Shaping a nanobody against a phage head closure protein

The target was a phage head closure protein from Peribacillus, possibly a single domain of it. The site combined strands rich in hydrophobic side chains with neighbouring, more polar loops.

Target sequence: MNEFPHIVTIEKEGNIPDGVGGEYLGWLTFKEASDALVIPTTEGHKVFMEYDEEINSTMRVIHGEKKLRINDVIDQGGQNEILLVLCEK

Starting nanobody: DVQLVESGGGLVQAGGSLGLSCAASGTISSINQMGWYRQAPGKQREMVATSIGNLLTIYADSAKGRFTISRDNAKNTVYLQMNSLKPEDTAVYYCNYSPIDGTSSRKQYWGQGTQVTVSS

Predicted complex (target, then binder):
Amino acid sequence: MNEFPHIVTIEKEGNIPDGVGGEYLGWLTFKEASDALVIPTTEGHKVFMEYDEEINSTMRVIHGEKKLRINDVIDQGGQNEILLVLCEK
Amino acid sequence: DVQLVESGGGLVQAGGSLGLSCAASGTISSINQMGWYRQAPGKQREMVATSIGNLLTIYADSAKGRFTISRDNAKNTVYLQMNSLKPEDTAVYYCNYSPIDGTSSRKQYWGQGTQVTVSS
């Protein structure tokens, strides 16, 4: 049984065509509709999700209207099972 | 600081049951993660079950349907009931604690471990 109560989207920065032959830096979907637990804290947010080695601190977490920059990513327990994502406010 | 004391390990025949407990003491955050990991000889430590603030319980595939994690928040104690035990469950079982809201958000605490041996 999946017990994660929240759904998030992970975004990464990437180049977006401007329609006139140039590009600008914006946010692109990296991983859509991922199960997670999002907990607000005094210093930001903690996000628990299944381990994914590609998720890193250059990305952000989208939860509802919140756009949460990732400060750090921790393999909880060191066994590639649960990822703890530390986010800004 | 947090101290963790595990108990309940021992020797049991295959098909049997054991209950583990882990009491946390010290500066315990009101919302925290407590869980159980295990390490068999020659293998890496692996998650068995974890409880995140009574909001989420996660089981490893090998534990689903056989093991149950529960908490007594008044005692800051987490339990692991293990049923239908198999020789493959033989390992040292470790209690793990991490604060969720607090100044040391990256810290994890580990117990000393309790041996579980399942004979065929």

All the structures and outcomes here are a model's predictions, plausible but never measured. Numbering runs sequentially along each chain rather than by an antibody scheme.

Initially, the nanobody's CDR2 lay against the target's Phe4, Leu37, Phe48 and Ile82, while its CDR3 met Ile39, Lys46 and Leu86. Each variant was built on the best design so far, the incumbent, and compared with it.

D101L, in CDR3, came out behind in the prediction. Asp101 had only grazed the target's Thr41, and with leucine the nanobody could not be placed reliably. A greasy side chain may suit this polar edge poorly.

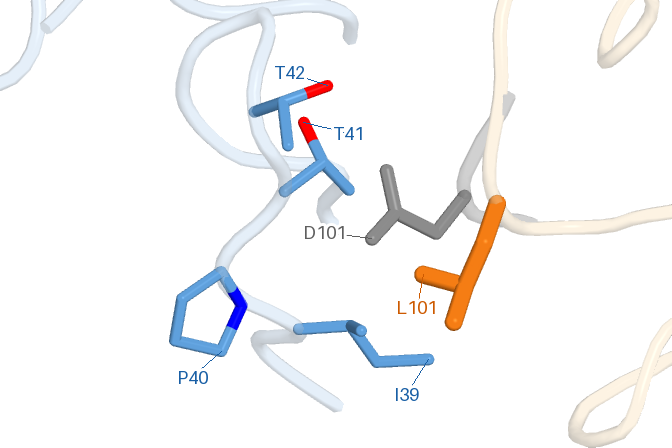
D101L beside the target's Ile39, Pro40, Thr41 and Thr42, with the old side chain gray, the new one orange and target residues blue. Here and below, any dashes link polar atoms that lie close in one sampled model; only those that persist from model to model count as bonds in the text.

I52L in CDR2, with S98E, S105G and R106D in CDR3, left the prediction about level. The pose shifted, and Leu52 kept the target's Phe48 but lost Leu37. Glu98 only brushed the target's Lys46. Gone were Ser105's hydrogen bond to Lys46 and Arg106's salt bridge to the target's Asp72. New contacts, including a backbone bond from the binder's Leu55 to the target's Glu3, may have compensated.

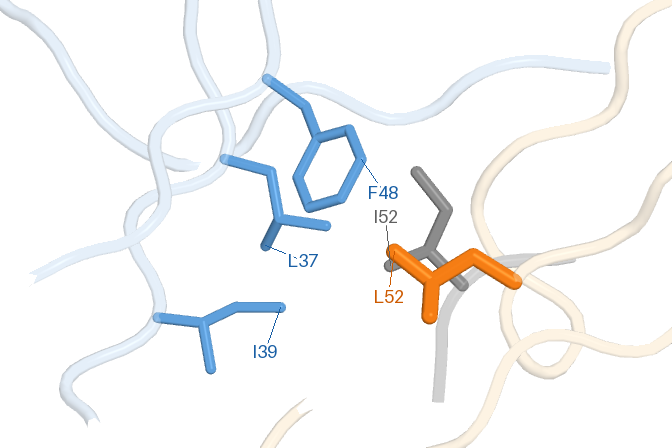
I52L near the target's Leu37, Ile39 and Phe48.

T50Q, in CDR2, made no appreciable difference to predicted binding. Threonine had skimmed the target's Ile82, and the longer glutamine skimmed Gln76 instead. Neither really engaged the site.

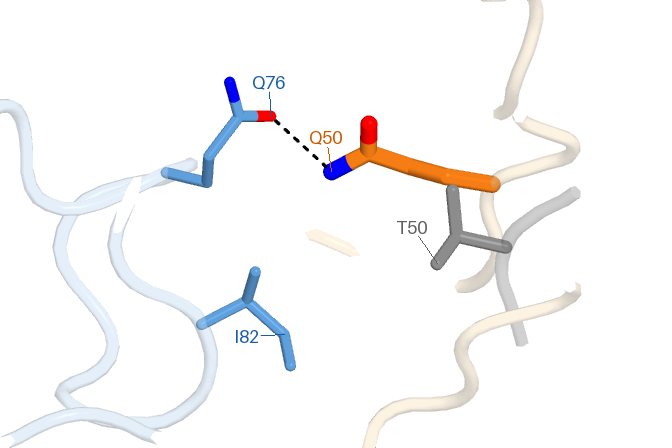
T50Q with the target's Gln76 and Ile82.

With S105N, in CDR3, the prediction again held steady. Serine's backbone hydrogen bond with the target's Lys46 gave way to a bond with Glu43 and packing against Lys46 and Leu86, apparently an even trade. The starting design remained the incumbent.

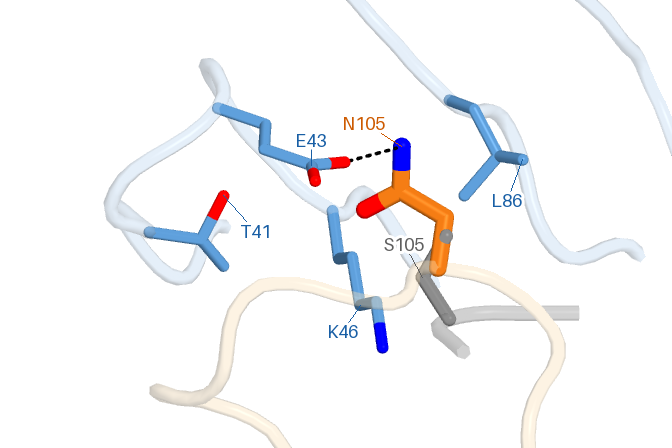
S105N among the target's Thr41, Glu43, Lys46 and Leu86.

L55F, in CDR2, was predicted to bind better and became the incumbent. Leucine had rested on the target's Leu37. Phenylalanine also reached Pro5 and made a backbone-to-backbone hydrogen bond with Glu3. The pose shifted, bringing the binder's framework Met47 against the target's Gly77 and Gln79. The gain could reflect this reseating as much as the ring's broader hydrophobic surface.

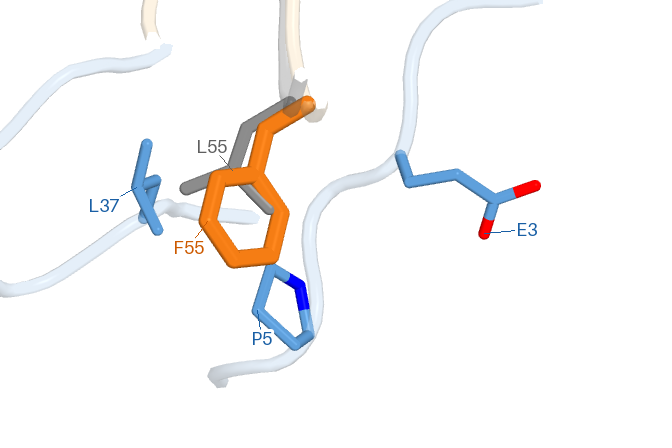
L55F near the target's Glu3, Pro5 and Leu37, with the old binder laid onto the new pose.

Q33L in CDR1, the reversion F55L, and D101E and T103K in CDR3 together came out roughly even in the prediction. Leu33 traded a hydrogen bond to the target's Gln76 for packing against Gln76 and Phe48. Leu55 gave up the target's Glu3 and Pro5 but touched Leu37 and Ile39, while Glu101 met Thr41 and Lys103 stayed peripheral. Gains and losses seemingly balanced in a shifted pose, and the incumbent stood.

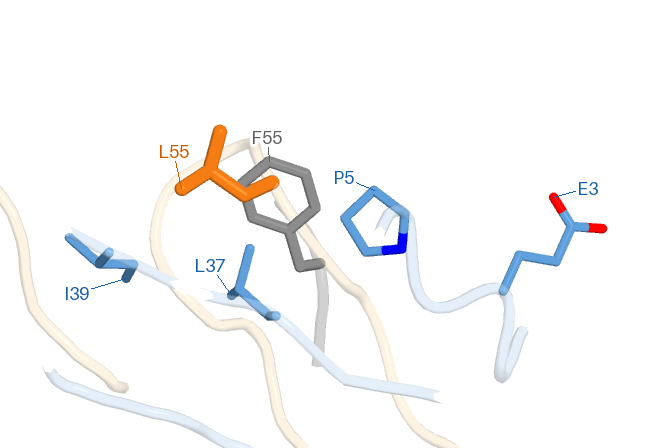
F55L with the target's Glu3, Pro5, Leu37 and Ile39.

I100Y, in CDR3, fell far behind in the prediction. Isoleucine had nestled against the target's Ile39, Lys46 and Phe48, whereas tyrosine yielded no dependable binding arrangement. The space probably could not accommodate a large ring with a polar tip.

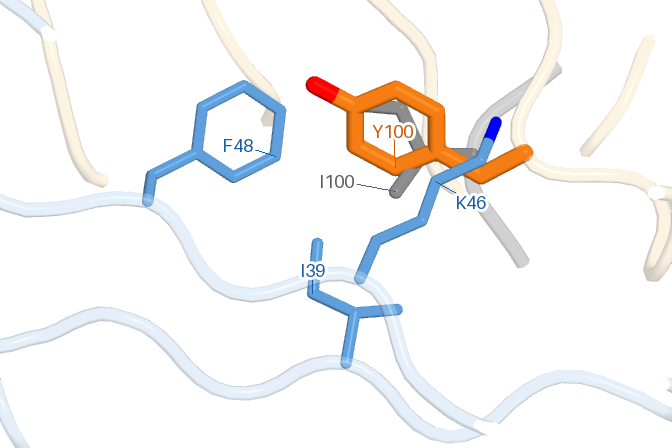
I100Y against the target's Ile39, Lys46 and Phe48.

I52Y, in CDR2, was predicted to bind much worse. Isoleucine had leaned on the target's Phe48, and with tyrosine the docking became uncertain. Since leucine had been tolerated here alongside other substitutions, crowding is a plausible cause.

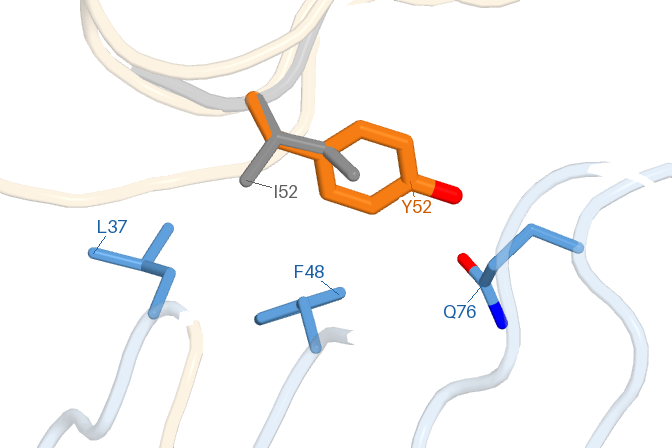
I52Y near the target's Leu37, Phe48 and Gln76, with the variant laid onto the earlier design's pose.

D101N left predicted binding essentially unchanged. Both side chains made only glancing contact with the target's Ile39 and Pro40. Set beside the leucine result, this suggested that polarity mattered more here than negative charge.

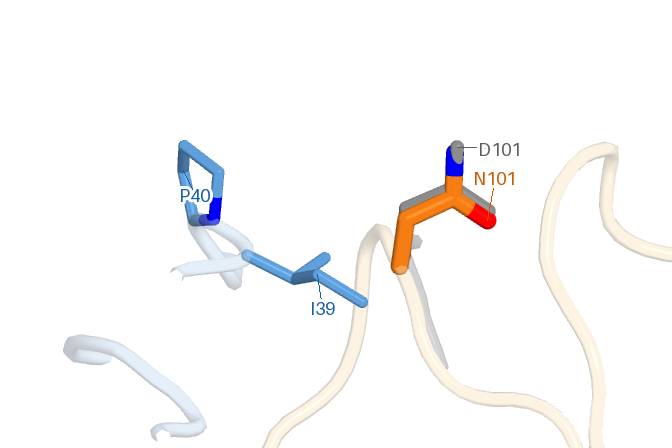
D101N beside the target's Ile39 and Pro40.

I100L came out far ahead in the prediction and took over as incumbent. Leucine kept the packing against the target's Ile39 and Phe48, and met Lys46 through a backbone hydrogen bond. The binder's Ser104 also gained a bond to the backbone of the target's Glu43. Leucine matches isoleucine in size but branches farther from the main chain, which may have let CDR3 settle more closely.

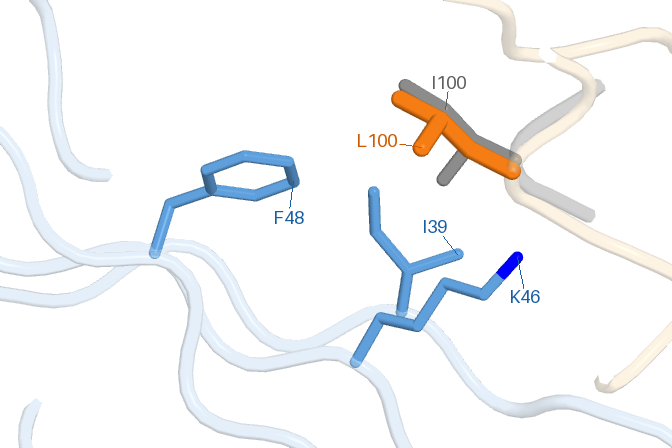
I100L against the target's Ile39, Lys46 and Phe48.

Combining L56F and Y59H, around CDR2, with D101F and T103N made predicted binding far worse. Leu56 had lain against the target's Asn2, Phe4 and Phe48, and Thr103 had made a backbone bond with Lys46. The binder's Tyr59 and Asp101 had been marginal. No trustworthy complex emerged. Crowding at 56 or a hydrophobic ring at 101 might be responsible, but neither was tested alone.

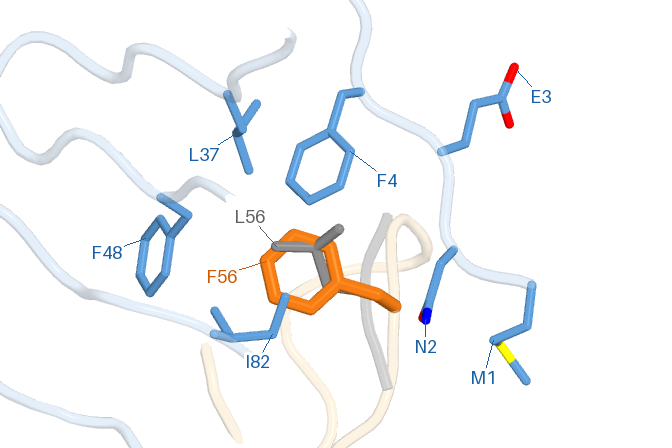
L56F with target residues including Asn2, Phe4, Leu37, Phe48 and Ile82.

T57S, in CDR2, came out behind in the prediction. The backbone hydrogen bond with the target's Asn2 survived removal of the methyl group, although the binder's distant Arg106 lost its salt bridge to the target's Asp72. The local contacts did not explain the decline.

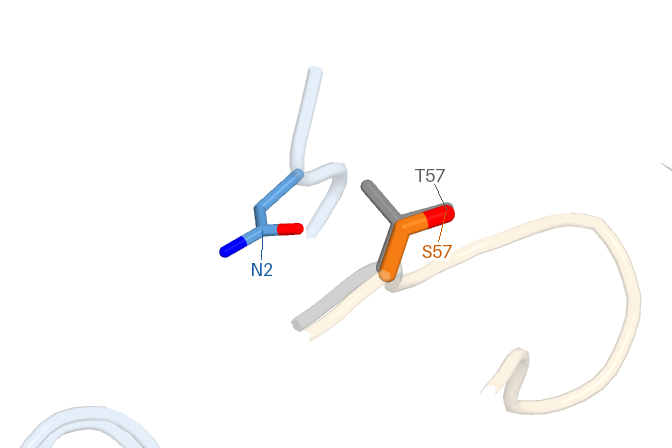
T57S beside the target's Asn2.

A variant carrying F55L, L100I, D101E and R106G was predicted to bind far worse. It undid both accepted substitutions and removed the arginine that had touched the target's Asp72 and Leu86. The model found no convincing placement. Losing Leu100 probably contributed, though the blame could not be divided.

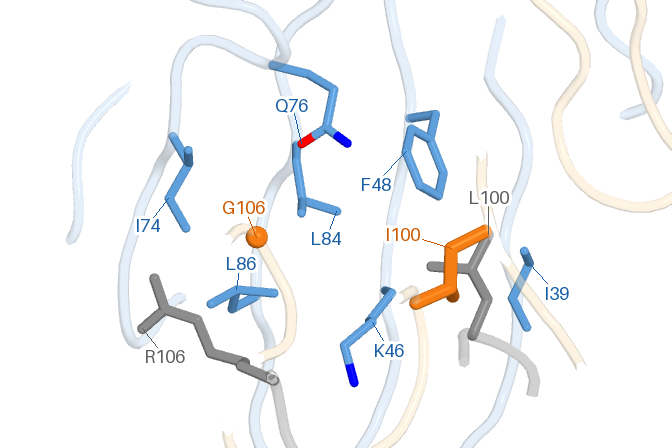
L100I and R106G with target residues including Ile39, Lys46, Phe48, Ile74 and Leu86.

I52L, L100I, T103S and R106E together trailed by a wide margin in the prediction. Leu52 added contact with the target's Leu37, but Ile100 retained only Ile39, and Glu106 made no lasting contact. Backbone bonds with the target's Lys46 disappeared at binder positions 99, 100 and 103, and the binder's Gln33 lost its bond to Gln76. CDR3 appeared to have lost much of its hold.

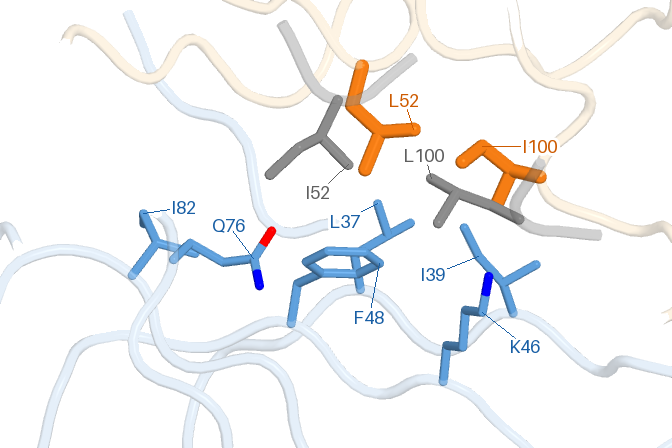
L100I and I52L with target residues including Leu37, Ile39, Lys46 and Phe48.

For I31R, in CDR1, predicted binding was much worse. Isoleucine had lightly touched the target's Ile39, while arginine hydrogen-bonded to the backbone of Pro40. The pose shifted, costing the binder's Phe55 its bond with the target's Glu3 and rearranging the framework contacts. The new bond apparently did not repay the displacement.

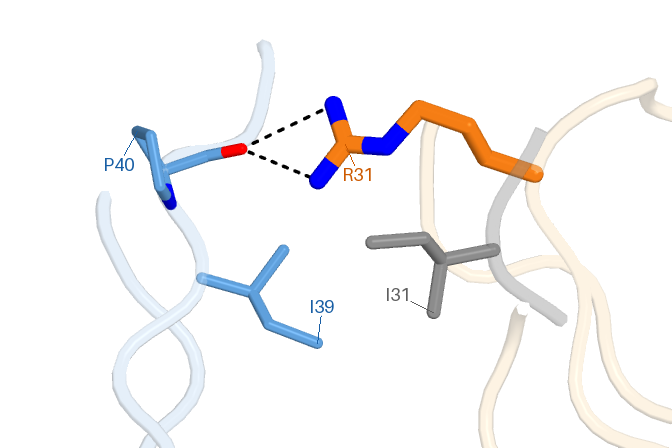
I31R near the target's Ile39 and Pro40.

F55I, with S98E, G102A and T103V in CDR3, came out ahead in the prediction and became the incumbent. Ile55 kept only the target's Leu37. Glu98 made no persistent contact, Ala102 grazed the target's Thr42, and Val103 preserved the backbone bond with Lys46. The binder's Ile31 now pressed against the target's Ile39, and Arg106 gained Leu84 while losing its salt bridge. Better hydrophobic packing or a less flexible CDR3 may have helped, but no single substitution could be credited.

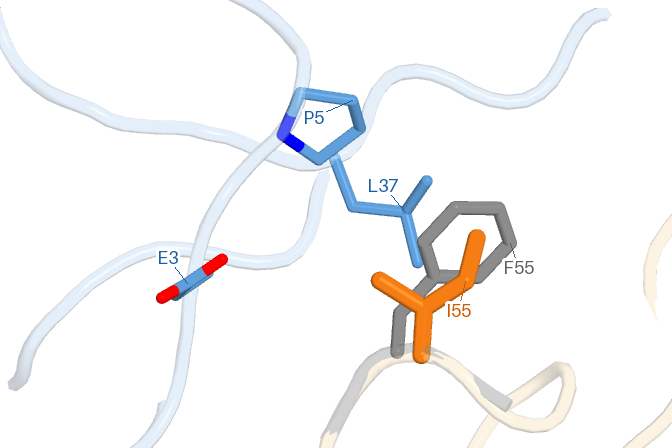
F55I with the target's Glu3, Pro5 and Leu37.

That variant was the best overall, with a confidently modelled interface and far better predicted binding than the start. It differed from the starting nanobody by L55I, S98E, I100L, G102A and T103V.

Final nanobody: DVQLVESGGGLVQAGGSLGLSCAASGTISSINQMGWYRQAPGKQREMVATSIGNILTIYADSAKGRFTISRDNAKNTVYLQMNSLKPEDTAVYYCNYEPLDAVSSRKQYWGQGTQVTVSS

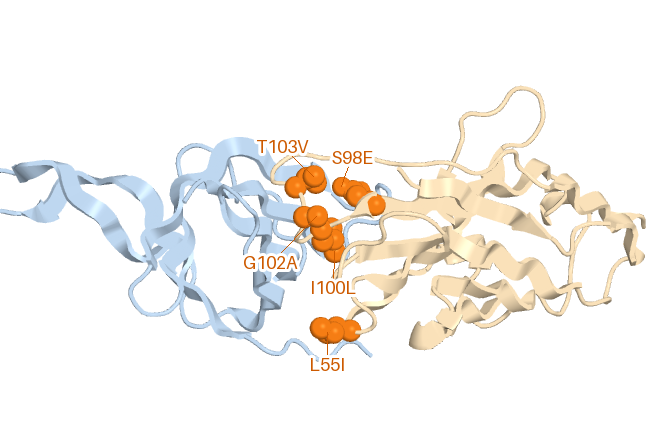
The whole final complex, with the target pale blue, the binder pale orange and side chains that differ from the start as orange spheres.

So what did this target want? The predictions favored medium-sized aliphatic side chains over its hydrophobic strands: above all the binder's Leu100 against the target's Ile39 and Phe48, joined by Ile31, Ile52, Leu56 and Ile58. Binder position 55 accepted either an aromatic or an aliphatic side chain against the target's Leu37.

Around that core, the favored design used CDR3 backbone hydrogen bonds to the target's Lys46, a small polar Ser104 at the Thr41 to Glu43 loop, and Gln33 bonded to the target's Gln76. The binder's Arg106 lay along the target's Ile74, Leu84 and Leu86, and its salt bridge appeared dispensable. The predictions also favored keeping threonine at binder position 57 and a polar residue at 101, and avoiding tyrosine at 52 or 100 and arginine at 31.